# Editing a minibinder against Enhancer of rudimentary homolog

The starting design is a 67-residue minibinder that lies across a sheet and a neighbouring helix of its target, Enhancer of rudimentary homolog from Cyanidiaceae.

Target sequence: MTHTVLLLQTGASKNTRTYFDYESTPEMVEGVCRLYEQGVRLAQPGQTHIEYDVADLYRFVDQLPDCGVLTYDTEARMYRPHNKQWLKEQCYRHLKAKAK

Starting design: NGYYFGPDGSLRFSPAQQRRSERILEELRRNPGLIAYPNPELARSVLDMLSRAQPVRDLAEFFRALQ

Here is the predicted structure of the unmutated complex.
Amino acid sequence: MTHTVLLLQTGASKNTRTYFDYESTPEMVEGVCRLYEQGVRLAQPGQTHIEYDVADLYRFVDQLPDCGVLTYDTEARMYRPHNKQWLKEQCYRHLKAKAK
Amino acid sequence: NGYYFGPDGSLRFSPAQQRRSERILEELRRNPGLIAYPNPELARSVLDMLSRAQPVRDLAEFFRALQ
């Protein structure tokens, strides 16, 4: 298990910065999916079923003014930083694995 | 895991998850050497985000800022 920290900024102000932590990178991606889904529900409150693909998640991540990820490396006993592109790759891998 | 959505759409945390998240953030802020620097620009960017990150209290505020 790779402890994973997700760092998000949702608006222009640095006061909109927040974090989530997860026990694994797949759980972090599930967390991103749930954030996206909740955003859709709030924007379209009559919608009960939400279908989306990785392109929708990419757009969600791209609209964030800033984001980053930290993953814990147990051998080095350090957190490794990752950028938005890495996060998108994890989203792709996760959705692809679920589709099989 | 400790994150879930309430009936009003708010993100909720278990007390255990909240304590863990706060402890981790404090430790990373206090000990920036815990973050690997294979890319100094990326590491600096993440440390900057970390220094001002606040725990989530209300997703309504989160999504209002995002729009």

The binder's Leu34 and Ala36 pair backbones with target Tyr79, and its Gln54 pairs with target Arg17. Between these segments, the binder's Ile35, Leu42, Val46 and Met49 cover a patch that includes target Leu7, Leu70 and Pro81. Its third helix lays Phe62, Phe63 and Leu66 around target Leu35.

Nothing here is measured in a lab: structures are computed, and each effect is judged from the predicted interface. Every edit is made in the binder, on the best design so far, called the working design.

## Variant 1

This variant has arginine in place of Leu34, phenylalanine in place of Leu42, alanine in place of Leu50 and tryptophan in place of Phe63. Leu34 pairs with target Tyr79, Leu42 covers target Pro81 to Asn83, Leu50 grazes target Leu7, and Phe63 rests on the target helix from Leu35 to Leu42.

The variant is predicted to be a weaker binder and is dropped. No reliable complex emerges. The larger rings may crowd their sites, but no edit can be singled out.

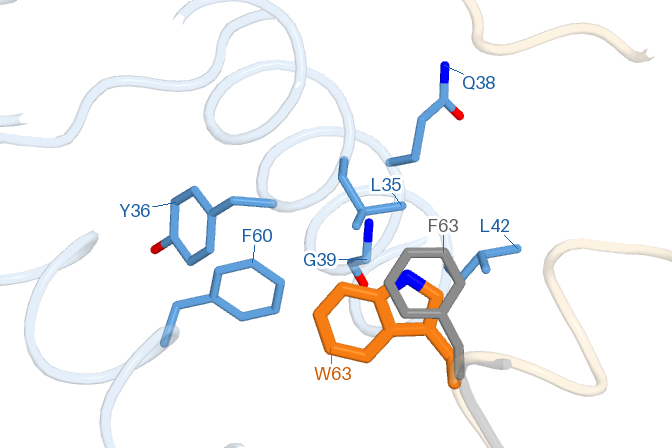
Tryptophan in place of Phe63 near target Leu35, Gln38 and Leu42, with the old side chain gray, the new one orange and target residues blue. The close-ups each come from a single predicted structure, whose polar contacts are dashed; the text goes by what most predictions agree on, which may be fewer bonds.

## Variant 2

Glutamate goes in place of Pro38, which has no lasting contact, and arginine in place of Gln54, which hydrogen-bonds through backbone to target Arg17 and Thr18.

Predicted binding rises sharply, and this becomes the working design. Glu38 forms a salt bridge with target Arg80, against which the binder's Ala36 now packs. Arg54 keeps the backbone bonds and adds a hydrogen bond to target Asn15. Both plausibly secure the ends of paired segments, though their shares cannot be separated.

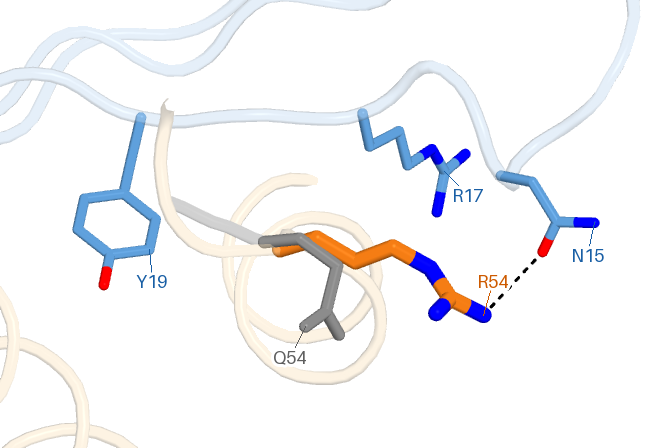
Arginine in place of Gln54, with target Asn15, Arg17 and Tyr19.

## Variant 3

Here glutamine stands in place of Leu28, which lies against target Tyr79, and alanine in place of Leu34, which bonds to that tyrosine's backbone.

Modelled binding is likely on par with the working design, which stays. Gln28 still touches the tyrosine and Ala34 keeps the pairing, as one expects of a bond made by the main chain.

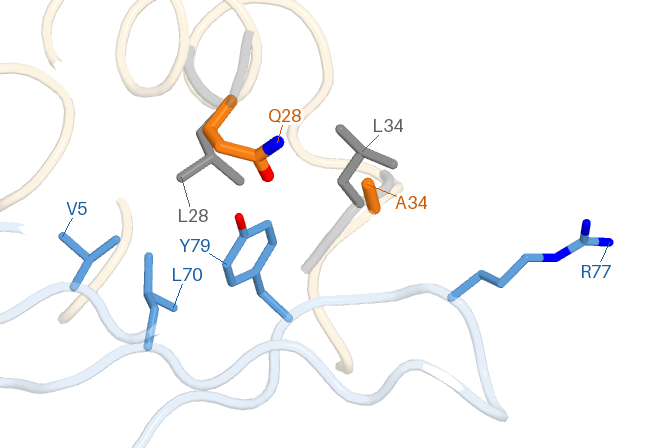
Alanine in place of Leu34 and glutamine in place of Leu28, with target Leu70, Arg77 and Tyr79.

## Variant 4

The edits are alanine in place of Gly9, phenylalanine in place of Leu11, proline in place of Ala43 and glutamine in place of Phe63. Gly9 and Ala43 only brush target Gln38 and Pro81, respectively, Leu11 has no stable partner, and Phe63 lies on the target helix.

Together they probably impair binding severely, by prediction, and are discarded. The complex cannot be placed with confidence. A proline in the binder's second helix or the loss of a flexible glycine could disturb the fold, but that is conjecture.

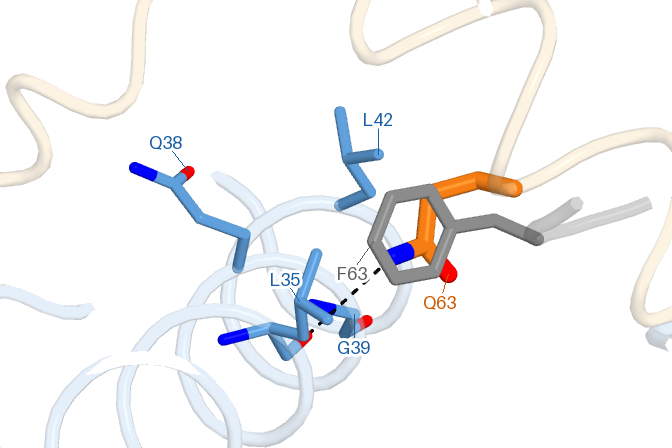
Glutamine in place of Phe63, with target Leu35, Gln38, Gly39 and Leu42.

## Variant 5

This one carries threonine in place of Ile35, isoleucine in place of Met49, leucine in place of Ala53 and histidine in place of Arg54. Ile35 covers target Leu70 and Pro81, and Met49 reaches target Leu7, Leu8, Asp66 and Cys67. Ala53 sits against target Arg17 to Tyr19, beside the bonds from Arg54.

It is predicted to be a far weaker binder and is set aside. With no trustworthy pose, I can only suspect the hydroxyl on a greasy patch at 35 or the extra bulk at 53.

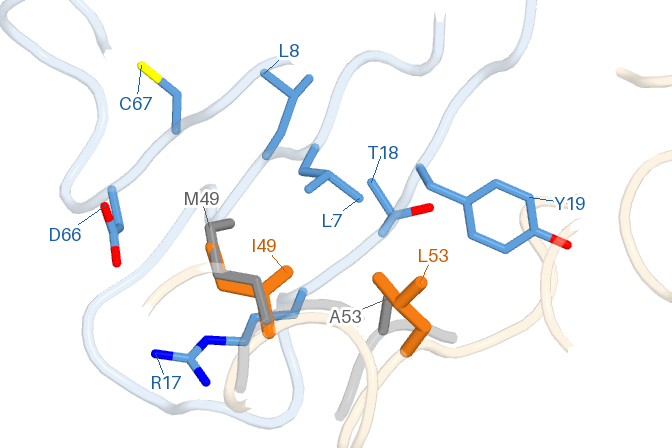
Isoleucine in place of Met49 and leucine in place of Ala53, with target Leu7, Leu8, Thr18 and Tyr19.

## Variant 6

The only edit is arginine in place of Tyr3, which packs against target Phe20 and Tyr22.

Computed binding moves neither up nor down, so the working design stands. Arg3 just reaches target Glu27, while the binder's Tyr4 takes up target Phe20 and hydrogen-bonds to target Asp21. The neighbouring ring seems to compensate.

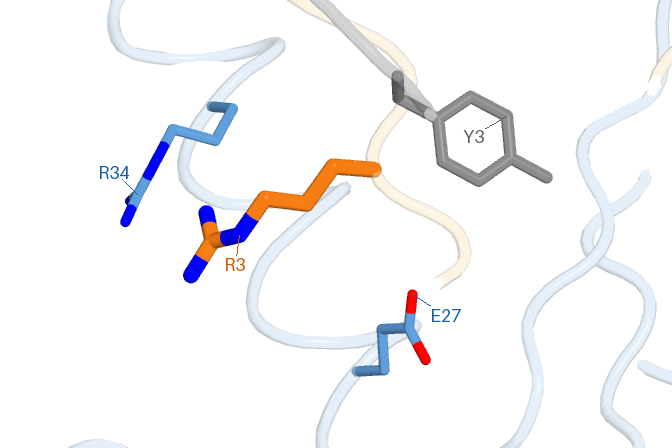
Arginine in place of Tyr3, the old binder overlaid on the new pose, with target Glu27 and Arg34.

## Variant 7

Arginine goes in place of Gln17, which hydrogen-bonds to target Asp21.

The modelled complex is likely tighter, and the edit is carried forward. The new arginine has no persistent contact, but the binder's Asn1 now engages target Tyr19, and its Gly6 bonds to target Arg34. Attraction to the acidic target Asp21 and Glu27 may help, though the contacts do not establish a cause.

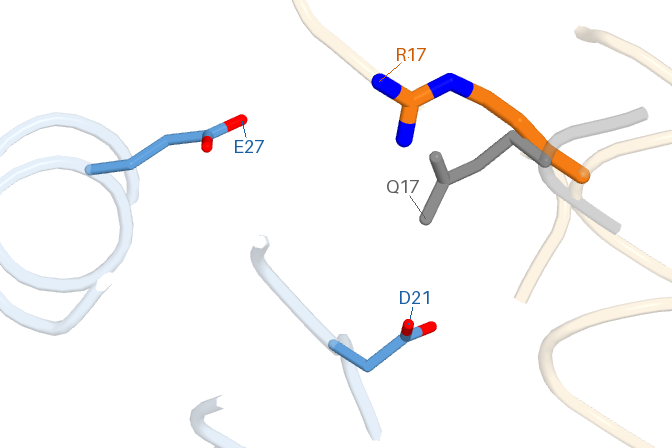
Arginine in place of Gln17, with target Asp21 and Glu27.

## Variant 8

Arginines go in place of Gln18, Tyr37 and Leu47, none of which holds a target contact, and glutamate in place of Phe63, which packs on target Leu35, Gln38, Gly39 and Leu42.

The set probably improves binding in the prediction, and becomes the working design. Glu63 hydrogen-bonds to target Gln38 and still touches target Leu42, while the binder's Leu66 and Gln67 gain contacts along that helix. The site evidently accepts a polar residue. The arginines find no partners, but may contribute through charge or helix stability, so glutamate cannot take sole credit.

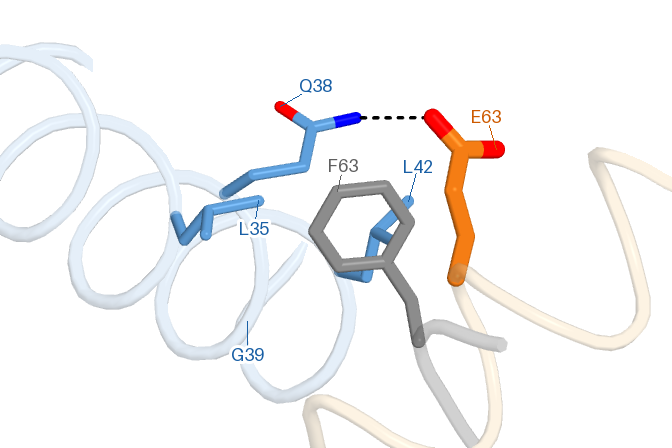
Glutamate in place of Phe63, with target Leu35, Gln38, Gly39 and Leu42.

## Variant 9

Next is phenylalanine in place of Glu22, which skims target Tyr19.

The variant is predicted to be an equivalent binder and is not kept. The ring makes no closer approach, so it probably buries little new surface.

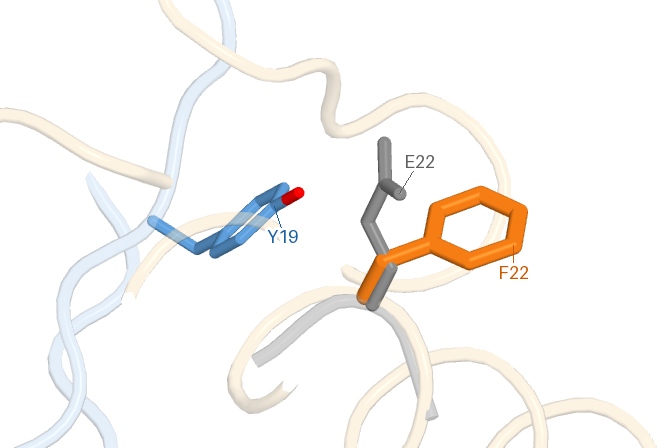
Phenylalanine in place of Glu22, with target Tyr19.

## Variant 10

Valine stands in place of Ile35, which covers target Leu70 and Pro81.

Predicted binding stays level, and isoleucine remains. Valine reaches the same partners, suggesting that a slightly smaller branched hydrophobe is enough.

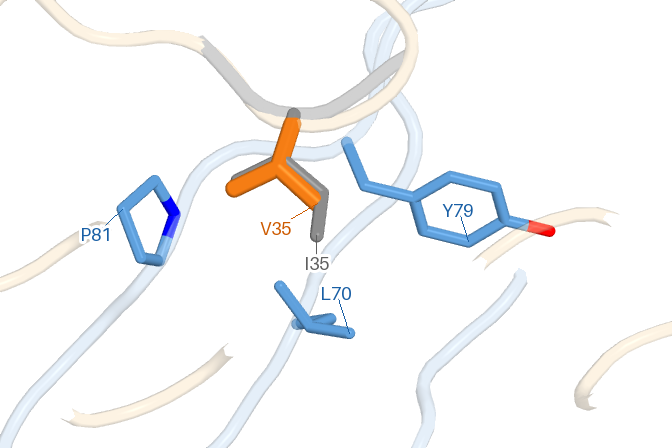
Valine in place of Ile35, with target Leu70, Tyr79 and Pro81.

## Variant 11

The edits are lysine in place of Leu34, aspartate in place of Glu38, phenylalanine in place of Arg52 and leucine in place of Phe62. Leu34 pairs with target Tyr79, and Glu38 bridges to target Arg80. Arg52 lies against the like-charged target Lys14, and Phe62 contacts target Thr18, Phe20 and Leu35.

Modelled binding likely matches the working design, which is retained. The pairing and salt bridge survive. Phe52 packs against target Lys14 and Arg17, whereas Leu62 hardly reaches target Phe20. Relief of repulsion may offset lost packing.

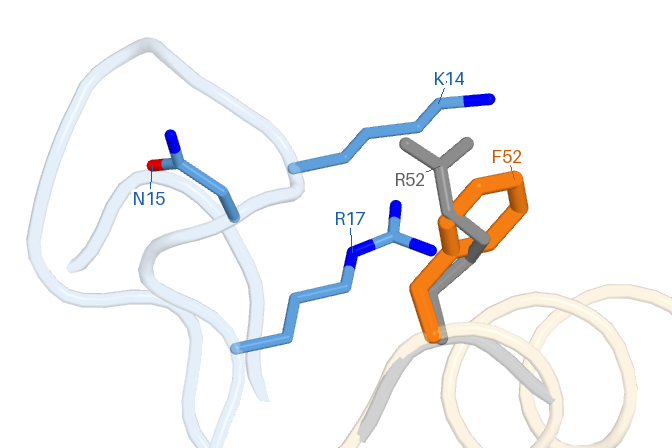
Phenylalanine in place of Arg52, with target Lys14, Asn15 and Arg17.

## Variant 12

This variant has glutamate in place of Tyr3, leucine in place of Phe5, valine in place of Ile35 and lysine in place of Arg52. Tyr3 now only grazes target Phe20, and Phe5 spans target Arg34, Leu35 and Gln38. Ile35 and Arg52 sit as before.

The prediction is that these edits probably impair binding, so they are dropped. Glu3 packs on target Phe20, Val35 keeps its partners, and Lys52 makes only glancing contact. Leu5 retains just target Arg34, and the bond from the binder's Gly6 disappears. Since valine alone is neutral, I suspect the lost ring at 5, although the other edits may contribute.

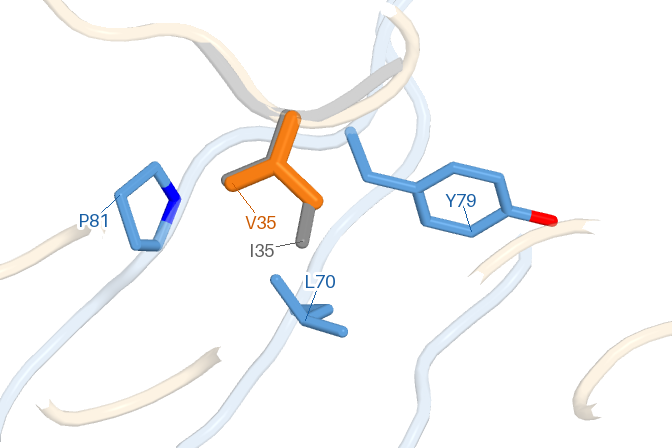
Valine in place of Ile35, alongside target Leu70, Tyr79 and Pro81.

## Variant 13

Tyrosines go in place of Arg52, beside target Lys14, and Phe62, against target Thr18, Phe20 and Leu35.

The result is predicted to be a much weaker binder and is discarded. Tyr52 makes the same contacts as the earlier Phe52, while Tyr62 keeps target Phe20 and Leu35 but loses target Thr18. A hydroxyl may sit poorly in this largely nonpolar site, though the modest contact changes do not explain so large a drop.

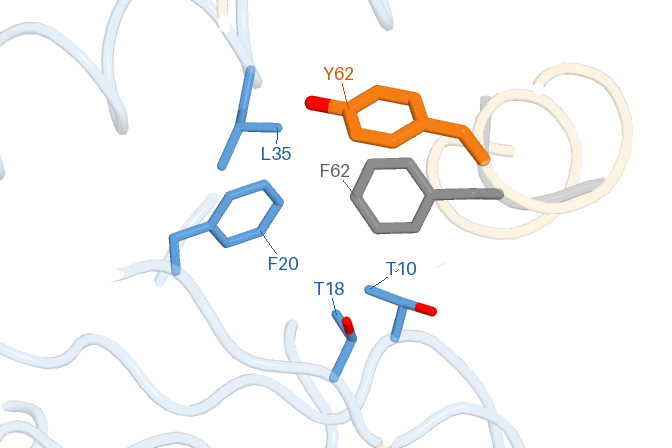
Tyrosine in place of Phe62, with target Thr10, Thr18, Phe20 and Leu35.

## Variant 14

Here we have glutamine in place of Asn1, alanine in place of Glu22, lysine in place of Ala43 and arginine in place of Gln67. Asn1 binds target Tyr19, Glu22 and Ala43 are marginal, and Gln67 lies on target Gly39, Leu42 and Ala43.

Computed binding goes down, leaving the working design unchanged. Gln1 adds contacts with target Thr18 and Phe20, and Ala22 and Lys43 stay marginal. Arg67 keeps only target Leu42, so poorer packing there may outweigh the gains.

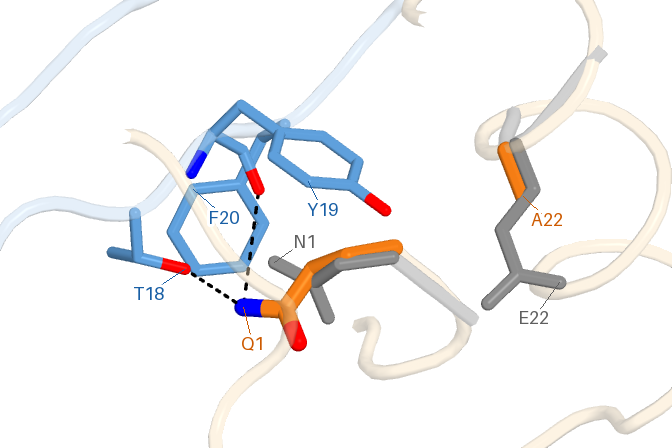
Glutamine in place of Asn1 and alanine in place of Glu22, with target Thr18, Tyr19 and Phe20.

## Variant 15

The edits are phenylalanine in place of Leu34, isoleucine in place of Leu42 and of Met49, and glutamine in place of Arg54. Leu34 and Arg54 make the backbone pairings, Leu42 covers target Pro81 to Asn83, and Met49 lies by target Leu7 and Leu8.

Predicted affinity is likely on par with the working design, which stays. Both pairings hold, Ile42 keeps its partners, and Ile49 trades target Leu8 for target Arg17. Tolerance of Gln54 hints that Glu38 matters more in variant 2, and Ile49 looks an unlikely sole cause of the drop in variant 5.

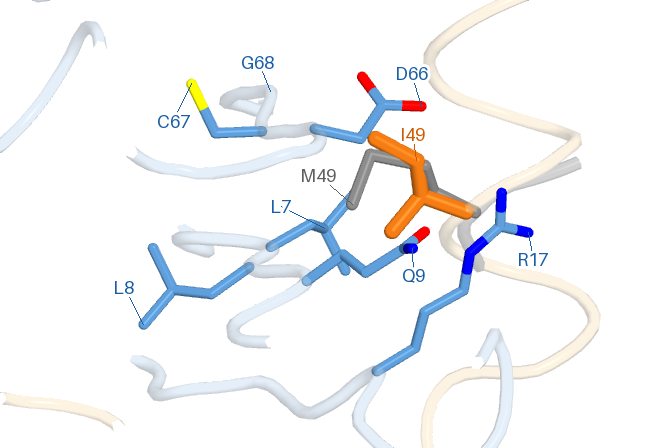
Isoleucine in place of Met49, with target Leu7, Leu8, Arg17, Asp66 and Cys67.

## Variant 16

Alanine goes in place of Ser21, which hydrogen-bonds to target Asp21, and valine in place of Leu42, which covers target Pro81 to Asn83.

The pair probably impairs modelled binding and is not adopted. Ala21 touches target Tyr19 but cannot make the hydrogen bond. Val42 keeps its partners, perhaps filling the space less well. Either could be responsible.

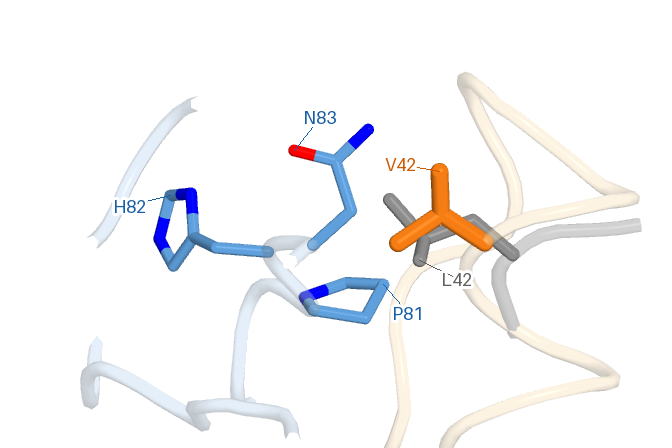
Valine in place of Leu42, with target Pro81, His82 and Asn83.

## The best design and what the target wants

The best design is variant 8, with a confidently modelled interface and far better predicted binding than the start. It carries Glu38, Glu63 and arginines at 17, 18, 37, 47 and 54.

Final design: NGYYFGPDGSLRFSPARRRRSERILEELRRNPGLIARENPELARSVRDMLSRARPVRDLAEFERALQ

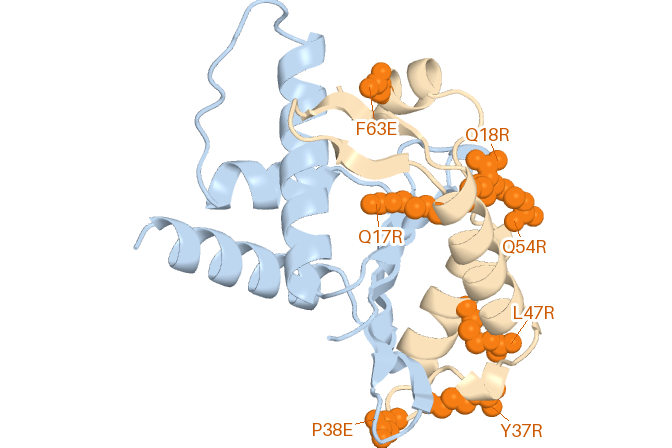
The final complex, target pale blue and binder pale orange, with side chains that differ from the start as orange spheres.

The predictions favor backbone pairing from binder positions 34 and 36 to target Tyr79, and from 54 to target Arg17; the side chains at 34 and 54 can vary. They favor aliphatic packing between these anchors: isoleucine or valine at 35, leucine or isoleucine at 42, valine at 46 and methionine or isoleucine at 49. Phenylalanines at binder positions 5 and 62 suit the surface around target Leu35.

Polar partners complete the favored interface: an acid at binder position 38 for target Arg80, serine at 21 for target Asp21, and glutamate at 63 for target Gln38. Arginine at binder position 17 also helps in prediction, without a fixed partner.

The edits to be wary of, all tested only in combination, are hydroxyls at binder positions 35 and 62, extra bulk at 42, 53 or 63, proline in the second helix, and trimming Phe5, Ser21 or Leu42.